The target is a conserved domain protein from the Terrabacteria group.

Target sequence: MMWVIRAGQNSGFYDKYLRTSRVYIPWDGYKFDLSSIKERADFRAVVEKEKKMDNRTSVSNWAGQLFTFTQEIQTGDYVLIPSKGSRNYCLAKITGAYSFDEKEPDKLYHSRPIEILLKDIPRDIFSQSVIYSLGAFRTIFRAKHEDEIMNTIKKWKEAHR

Starting nanobody binder, numbered sequentially like the target: EVQLVESGGGLVQPGGSLRLSCAASGSISNVYRMAWYRQAPGKGRELVAGITSDGIIYYADSVKGRFTISRDNAKNTLYLQMNSLRPEDTAVYYCAFGIETPGPGGLYKYWGQGTLVTVSS

All structures here are computed, and each swap's effect is inferred from prediction rather than measured.

Round 1. In the binder's CDR3 loop, Leu107 rests against target Thr57, Ser58 and Asn61, and Tyr108 against target Phe137. Would you expect swapping Leu107 to Met and Tyr108 to Gln to destabilise the complex?

Result: No, the complex is predicted to be stabilised, and this becomes the running best. The binder shifts: Met107 meets target Arg6, Phe137 and Arg138, while Gln108 only grazes target Asn55. Flexible methionine may suit the new seating, but neither swap is tested alone.

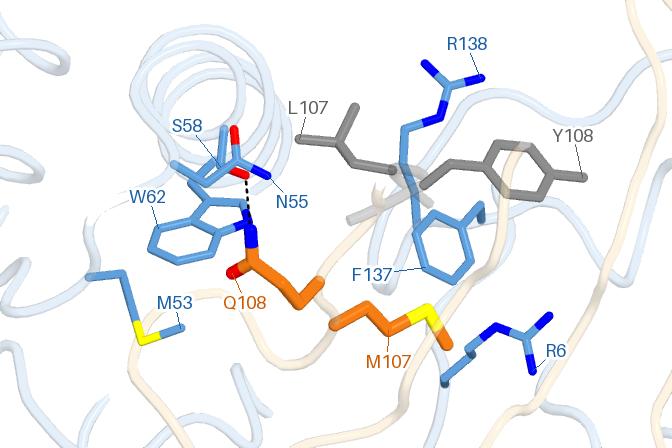
Leu107 to Met and Tyr108 to Gln near target Arg6, Asn55, Phe137 and Arg138, with old side chains gray, new ones orange and target residues blue. Throughout, dashed lines are the polar contacts of just the one model drawn; only those that persist from model to model count as bonds in the text.

Round 2. Binder Tyr59 has no steady target contact, and Gly105 hydrogen-bonds through its backbone to target Trp27. Would a variant taking Tyr59 to Arg and Gly105 to His beat the running best?

Result: Probably not; it is predicted to fall short. Arg59 stays unengaged. His105 lies against target Trp27, Tyr30, Lys51 and Trp62, bonding to Tyr30, but binder hydrogen bonds to target Arg6, Asp28 and Tyr132 disappear. Accommodating the ring may cost more than it gains.

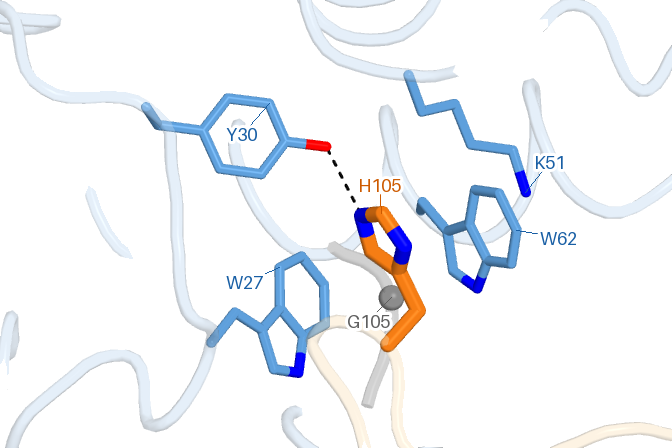
Gly105 to His beside target Trp27, Tyr30, Lys51 and Trp62.

Round 3. Binder Ala35 and Gly50 both just brush target Tyr132. With Ala35 to Leu and Gly50 to Leu, is predicted binding tightened or loosened?

Result: Greatly loosened, by the look of it. No reliable placement emerges, perhaps because two leucines crowd the space beside that tyrosine.

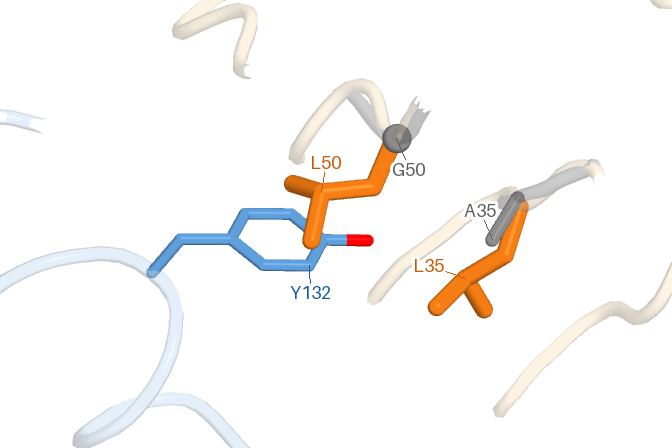
Ala35 to Leu and Gly50 to Leu near target Tyr132.

Round 4. In CDR1, binder Arg33 hydrogen-bonds to target Tyr132 and Gly135, while binder Lys109 leans on target Phe137. Do Arg33 to Tyr and Lys109 to Phe leave the target bound more firmly?

Result: No, far less firmly in the prediction, with no dependable arrangement. A rigid ring at 33 probably cannot reach the target's backbone oxygens as a long, positive side chain can.

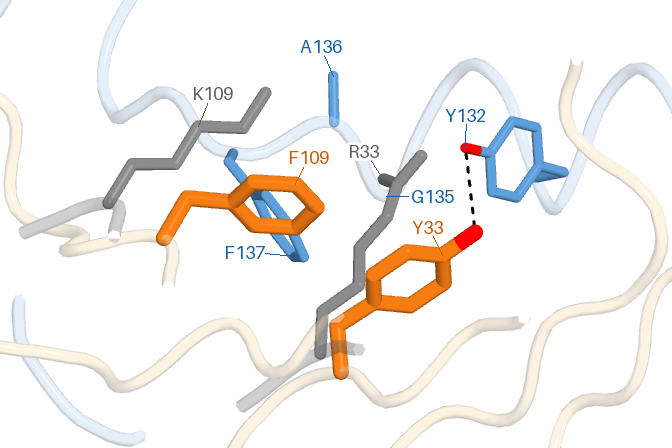
Arg33 to Tyr and Lys109 to Phe near target Tyr132, Gly135 and Phe137.

Round 5. The backbones of binder Pro102 and Gly105 hydrogen-bond to target Asp28 and Trp27, respectively. What is the net effect of swapping Pro102 to Ser and Gly105 to Val?

Result: A predicted net loss in binding, with the binder's position uncertain. Proline restricts a backbone and glycine permits unusual turns, so replacing both may reshape CDR3.

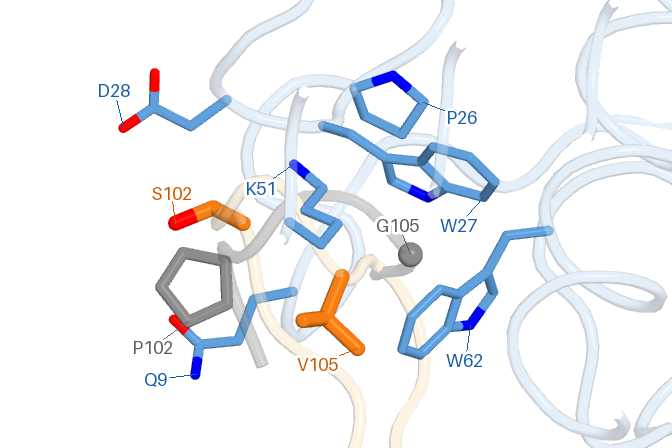
Pro102 to Ser and Gly105 to Val near target Trp27, Asp28 and Trp62.

Round 6. Binder Tyr32 hydrogen-bonds to target Arg6 and Gly135 and contacts Phe137; binder Gly106 skims target Trp27 and Thr139. Would you expect Tyr32 to Arg and Gly106 to Leu to destabilise the complex?

Result: Yes, the complex is predicted to be strongly destabilised, and no convincing fit appears. Arg32 may repel target Arg6, and leucine may crowd the loop.

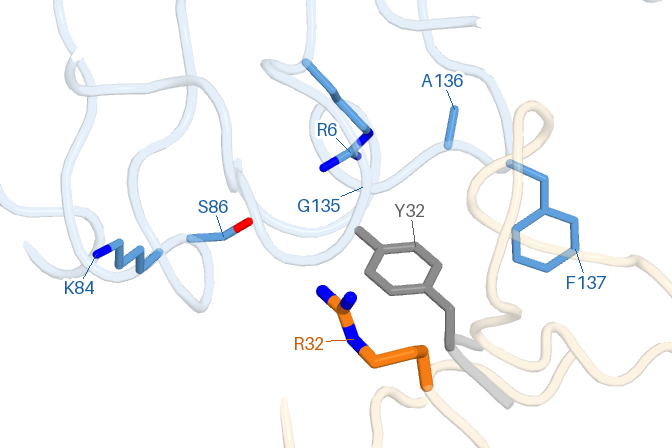
Tyr32 to Arg near target Arg6, Gly135 and Phe137.

Round 7. Binder Arg33 bonds to target Tyr132 and Gly135, and Thr101 grazes target Gln9. Binder Pro104 sits against target Tyr30 and Trp62, and Lys109 against target Phe137. If built with Arg33 to Lys, Thr101 to Val, Pro104 to Arg and Lys109 to Val, would the variant beat the running best?

Result: Most likely, yes; binding is predicted to improve, and all four swaps carry forward. Lys33 keeps both bonds to the target backbone, and Val101 meets target Trp62. Arg104 stretches along target Phe13, Pro26, Trp27 and Asp28, bonding to the backbones of Pro26 and Asp106. Val109 retains target Phe137 and adds backbone bonds to target Asn55 and Ser58. Arginine plausibly suits this aromatic and acidic patch, though the credit cannot be divided.

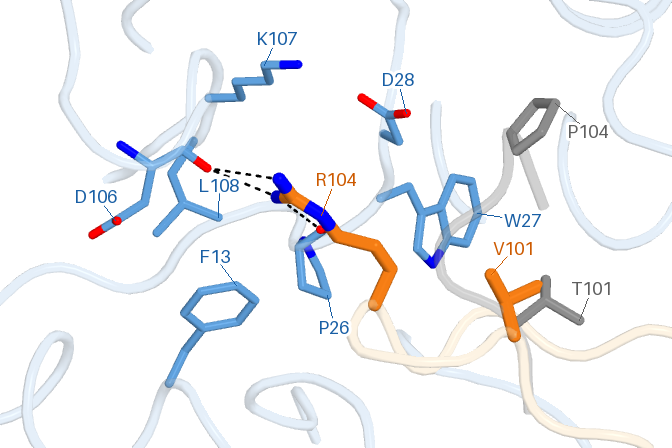
Pro104 to Arg and Thr101 to Val, with target Phe13, Pro26, Trp27, Asp28 and Asp106.

Round 8. Binder Gly98 lightly touches target Phe137, while Gln108 contacts target Met53 and bonds to the backbone of target Asp54. With Gly98 to Lys and Gln108 to Tyr, is predicted binding tightened or loosened?

Result: Sharply loosened, it seems, with no trustworthy placement. Lysine may bury a charge against Phe137, and tyrosine may fit poorly where glutamine bonded.

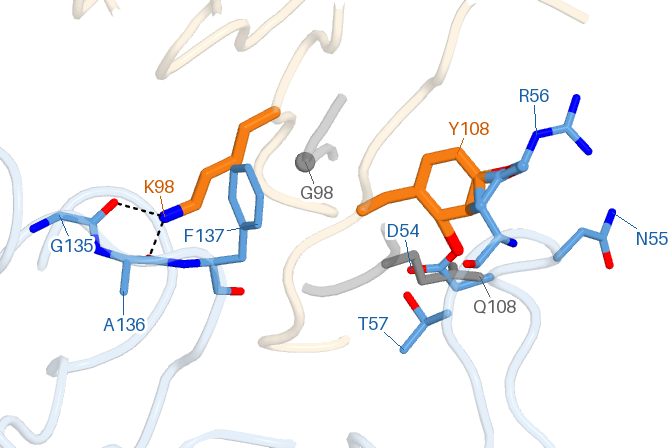
Gly98 to Lys and Gln108 to Tyr near target Asp54, Asn55 and Phe137.

Round 9. Binder Lys33 bonds to the backbone of target Tyr132 and Gly135, and Ile57 brushes target Gln128. Do Lys33 to Arg and Ile57 to Val leave the target held more firmly?

Result: No, much less firmly, as modelled. Arg33 keeps those bonds and Val57 adds a backbone bond to target Gln128, so the local contacts do not explain the drop. Losses elsewhere may matter, including binder Ile56's contact with target Tyr132 and Arg104's bond to target Pro26.

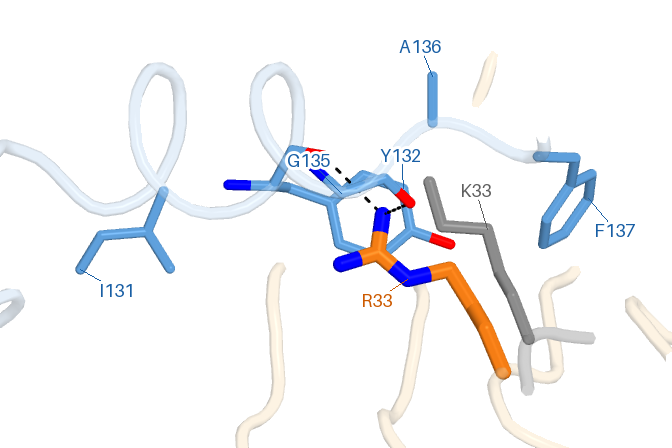
Lys33 to Arg beside target Tyr132, Gly135 and Phe137.

Round 10. Binder Asn30 bonds to target Gln9, and Tyr58 lies against target Ser129 and Tyr132. Binder Ala35 and Phe97 graze target Phe137, with Ala35 also near Tyr132. What is the net effect of Asn30 to Pro, Ala35 to Val, Tyr58 to Phe and Phe97 to Leu?

Result: A large predicted loss in binding, without a credible docking position. Lost polar groups at 30 and 58 or added bulk at 35 could each contribute.

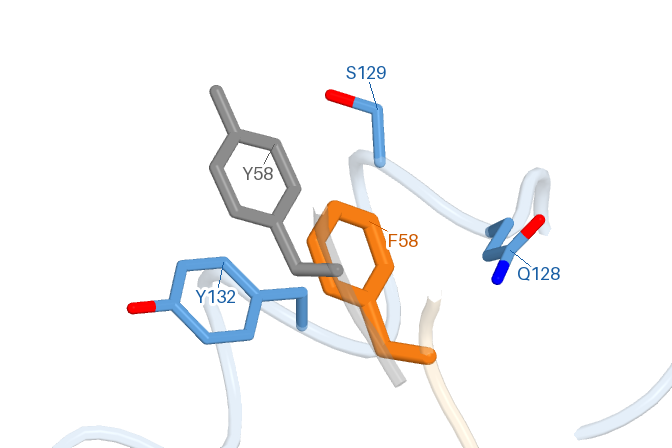
Tyr58 to Phe near target Gln128, Ser129 and Tyr132.

Round 11. Binder Tyr58, in CDR2, rests on target Ser129 and Tyr132; Met107 contacts target Phe137 and bonds through its backbone to target Trp62. Would you expect Tyr58 to Lys and Met107 to Ile to destabilise the complex?

Result: No, the complex is predicted to be markedly stabilised, making this the running best. Lys58 hydrogen-bonds to target Ser129 while still lying along Tyr132. Ile107 nestles against target Ala136 and Arg138, and its backbone bonds to target Gln65 and Thr139. Branched isoleucine favors an extended backbone, which may help that pairing, though either swap could drive the gain.

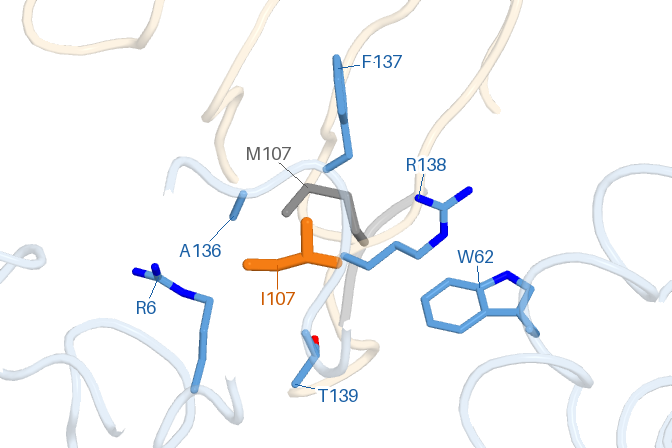
Met107 to Ile beside target Ala136, Arg138 and Thr139.

Round 12. Binder Val101 skims target Trp62, while Gln108 now contacts that tryptophan and bonds to the backbone of target Asn61. Would a variant with Val101 to Ile and Gln108 to Tyr beat the running best?

Result: Probably not; it is predicted to fall far short, with no settled fit. Restoring Tyr108 has again accompanied a large loss, suggesting that slimmer glutamine fits better, although each attempt includes another swap.

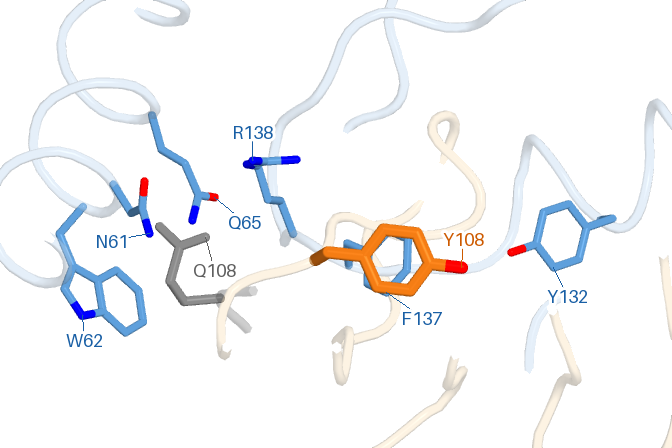
Gln108 to Tyr near target Asn61, Trp62 and Gln65.

Round 13. Binder Thr52 and Ile56 both press on target Tyr132, with Ile56 also reaching Gln128 and Ile131. With Thr52 to Ile and Ile56 to Tyr, is predicted binding tightened or loosened?

Result: Considerably loosened, apparently. Ile52 keeps its contact, but Tyr56 loses target Tyr132, as does the hydrogen bond from binder Lys33. The larger side chains may disturb the close fit around this ring.

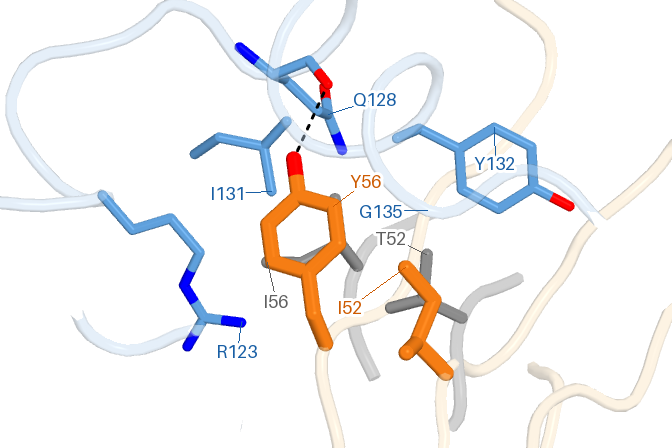
Thr52 to Ile and Ile56 to Tyr beside target Gln128, Ile131 and Tyr132.

Round 14. Binder Gly50 barely reaches target Tyr132, while Lys58 lies along it and bonds to target Ser129. Do Gly50 to Gln and Lys58 to Arg leave the target bound more firmly?

Result: No, far less firmly by prediction, and the placement is unreliable. Arginine preserves the charge, so bulk is the likelier problem, perhaps at 50, as in round 3.

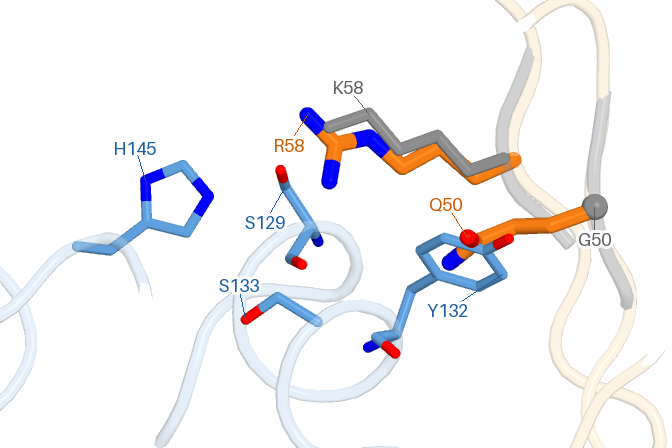
Gly50 to Gln and Lys58 to Arg near target Ser129 and Tyr132.

Round 15. Binder Lys33 contacts target Tyr132, Gly135, Ala136 and Phe137, bonding to the first two; Ile51 grazes target Tyr132. What is the net effect of Lys33 to Ala and Ile51 to Gln?

Result: A heavy predicted loss in binding, with no clear arrangement. Alanine cannot supply lysine's reach or hydrogen bonds, and polar Gln51 may unsettle the binder's own packing.

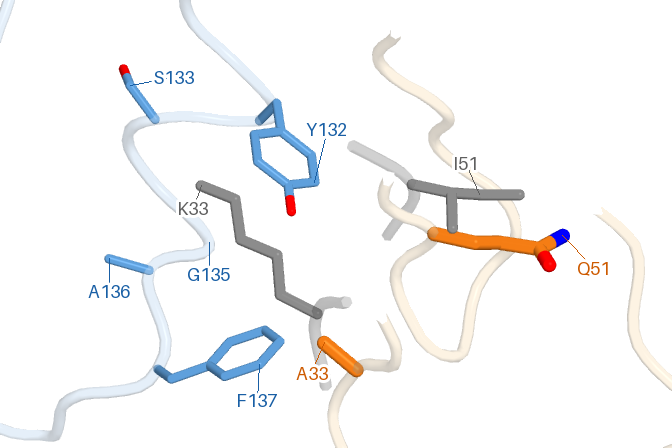
Lys33 to Ala and Ile51 to Gln near target Tyr132, Gly135 and Phe137.

Round 16. Binder Lys33 and Ile56 flank target Tyr132, Gly105 skims target Trp27, Lys51 and Trp62, and Ile107 pairs with target Thr139. Would you expect Lys33 to Met, Ile56 to Tyr, Gly105 to Val and Ile107 to Gln to destabilise the complex?

Result: Yes, severe destabilisation is predicted, and the binder docks differently. Met33 retains only target Phe137, and Tyr56 leaves target Tyr132 for a site including Ser86 and Arg123. Val105 meets target Gly29 and Tyr30, while Gln107 bonds to target Asn61 and Trp62. Losing the bonds at 33 and the Thr139 pairing probably removes two anchors.

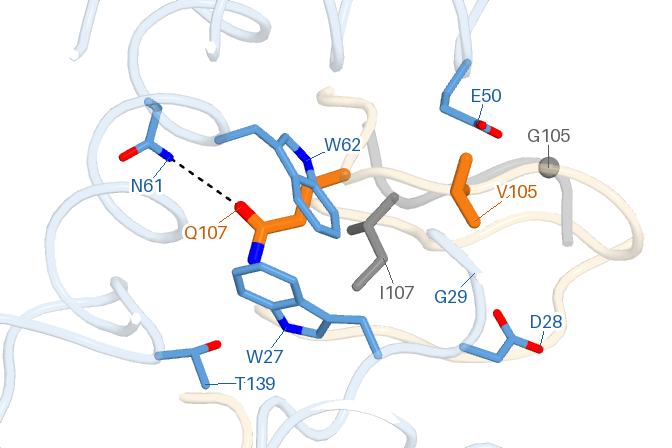
Gly105 to Val and Ile107 to Gln near target Gly29, Asn61, Trp62 and Thr139.

Round 17. Binder Asp54 forms a salt bridge with target Arg123, and Gly105 brushes target Trp27, Lys51 and Trp62. Would a variant with Asp54 to Ala and Gly105 to Gln beat the running best?

Result: Probably not; it is predicted to trail badly. Ala54 loses the salt bridge, Gln105 hardly engages the target, and binder Glu1 gives up its bond to target Ser58 and sits near the like-charged target Asp54. The missing charge pair is a plausible cause, though not an isolated one.

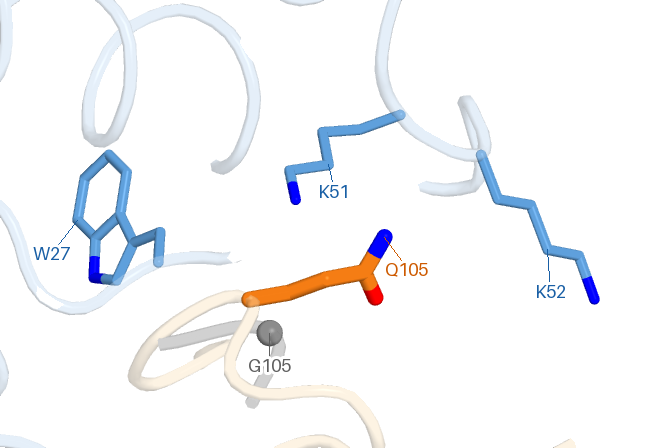
Gly105 to Gln near target Trp27 and Lys51.

The overall best comes from round 11 and is predicted to bind far better than the start, with a confidently modelled interface. It carries Lys33, Lys58, Val101, Arg104, Ile107, Gln108 and Val109.

Final sequence: EVQLVESGGGLVQPGGSLRLSCAASGSISNVYKMAWYRQAPGKGRELVAGITSDGIIKYADSVKGRFTISRDNAKNTLYLQMNSLRPEDTAVYYCAFGIEVPGRGGIQVYWGQGTLVTVSS

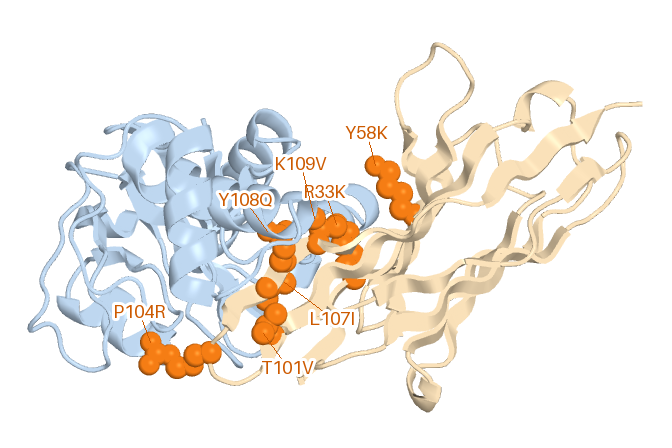
The final complex, with the target pale blue, the binder pale orange and side chains that differ from the start as orange spheres.

The predictions favor a close fit around target Tyr132. Binder Lys33 donates hydrogen bonds to the target backbone, Thr52 and Ile56 supply compact packing, Lys58 reaches target Ser129, and acidic Asp54 pairs with target Arg123.

In CDR3, they favor long, positive Arg104 against target Phe13 and Trp27, where it ultimately forms a salt bridge with Asp28. Branched, hydrophobic Ile107 and Val109 pair backbone to backbone with target Thr139 and Phe137, and polar Gln108 fits beside target Asn61 and Trp62.

They disfavor extra bulk at binder positions 35 and 50, tyrosine at 56 or 108, uncharged residues at 33, and replacing Gly105. Because every round combines swaps, these preferences remain inferences about individual positions.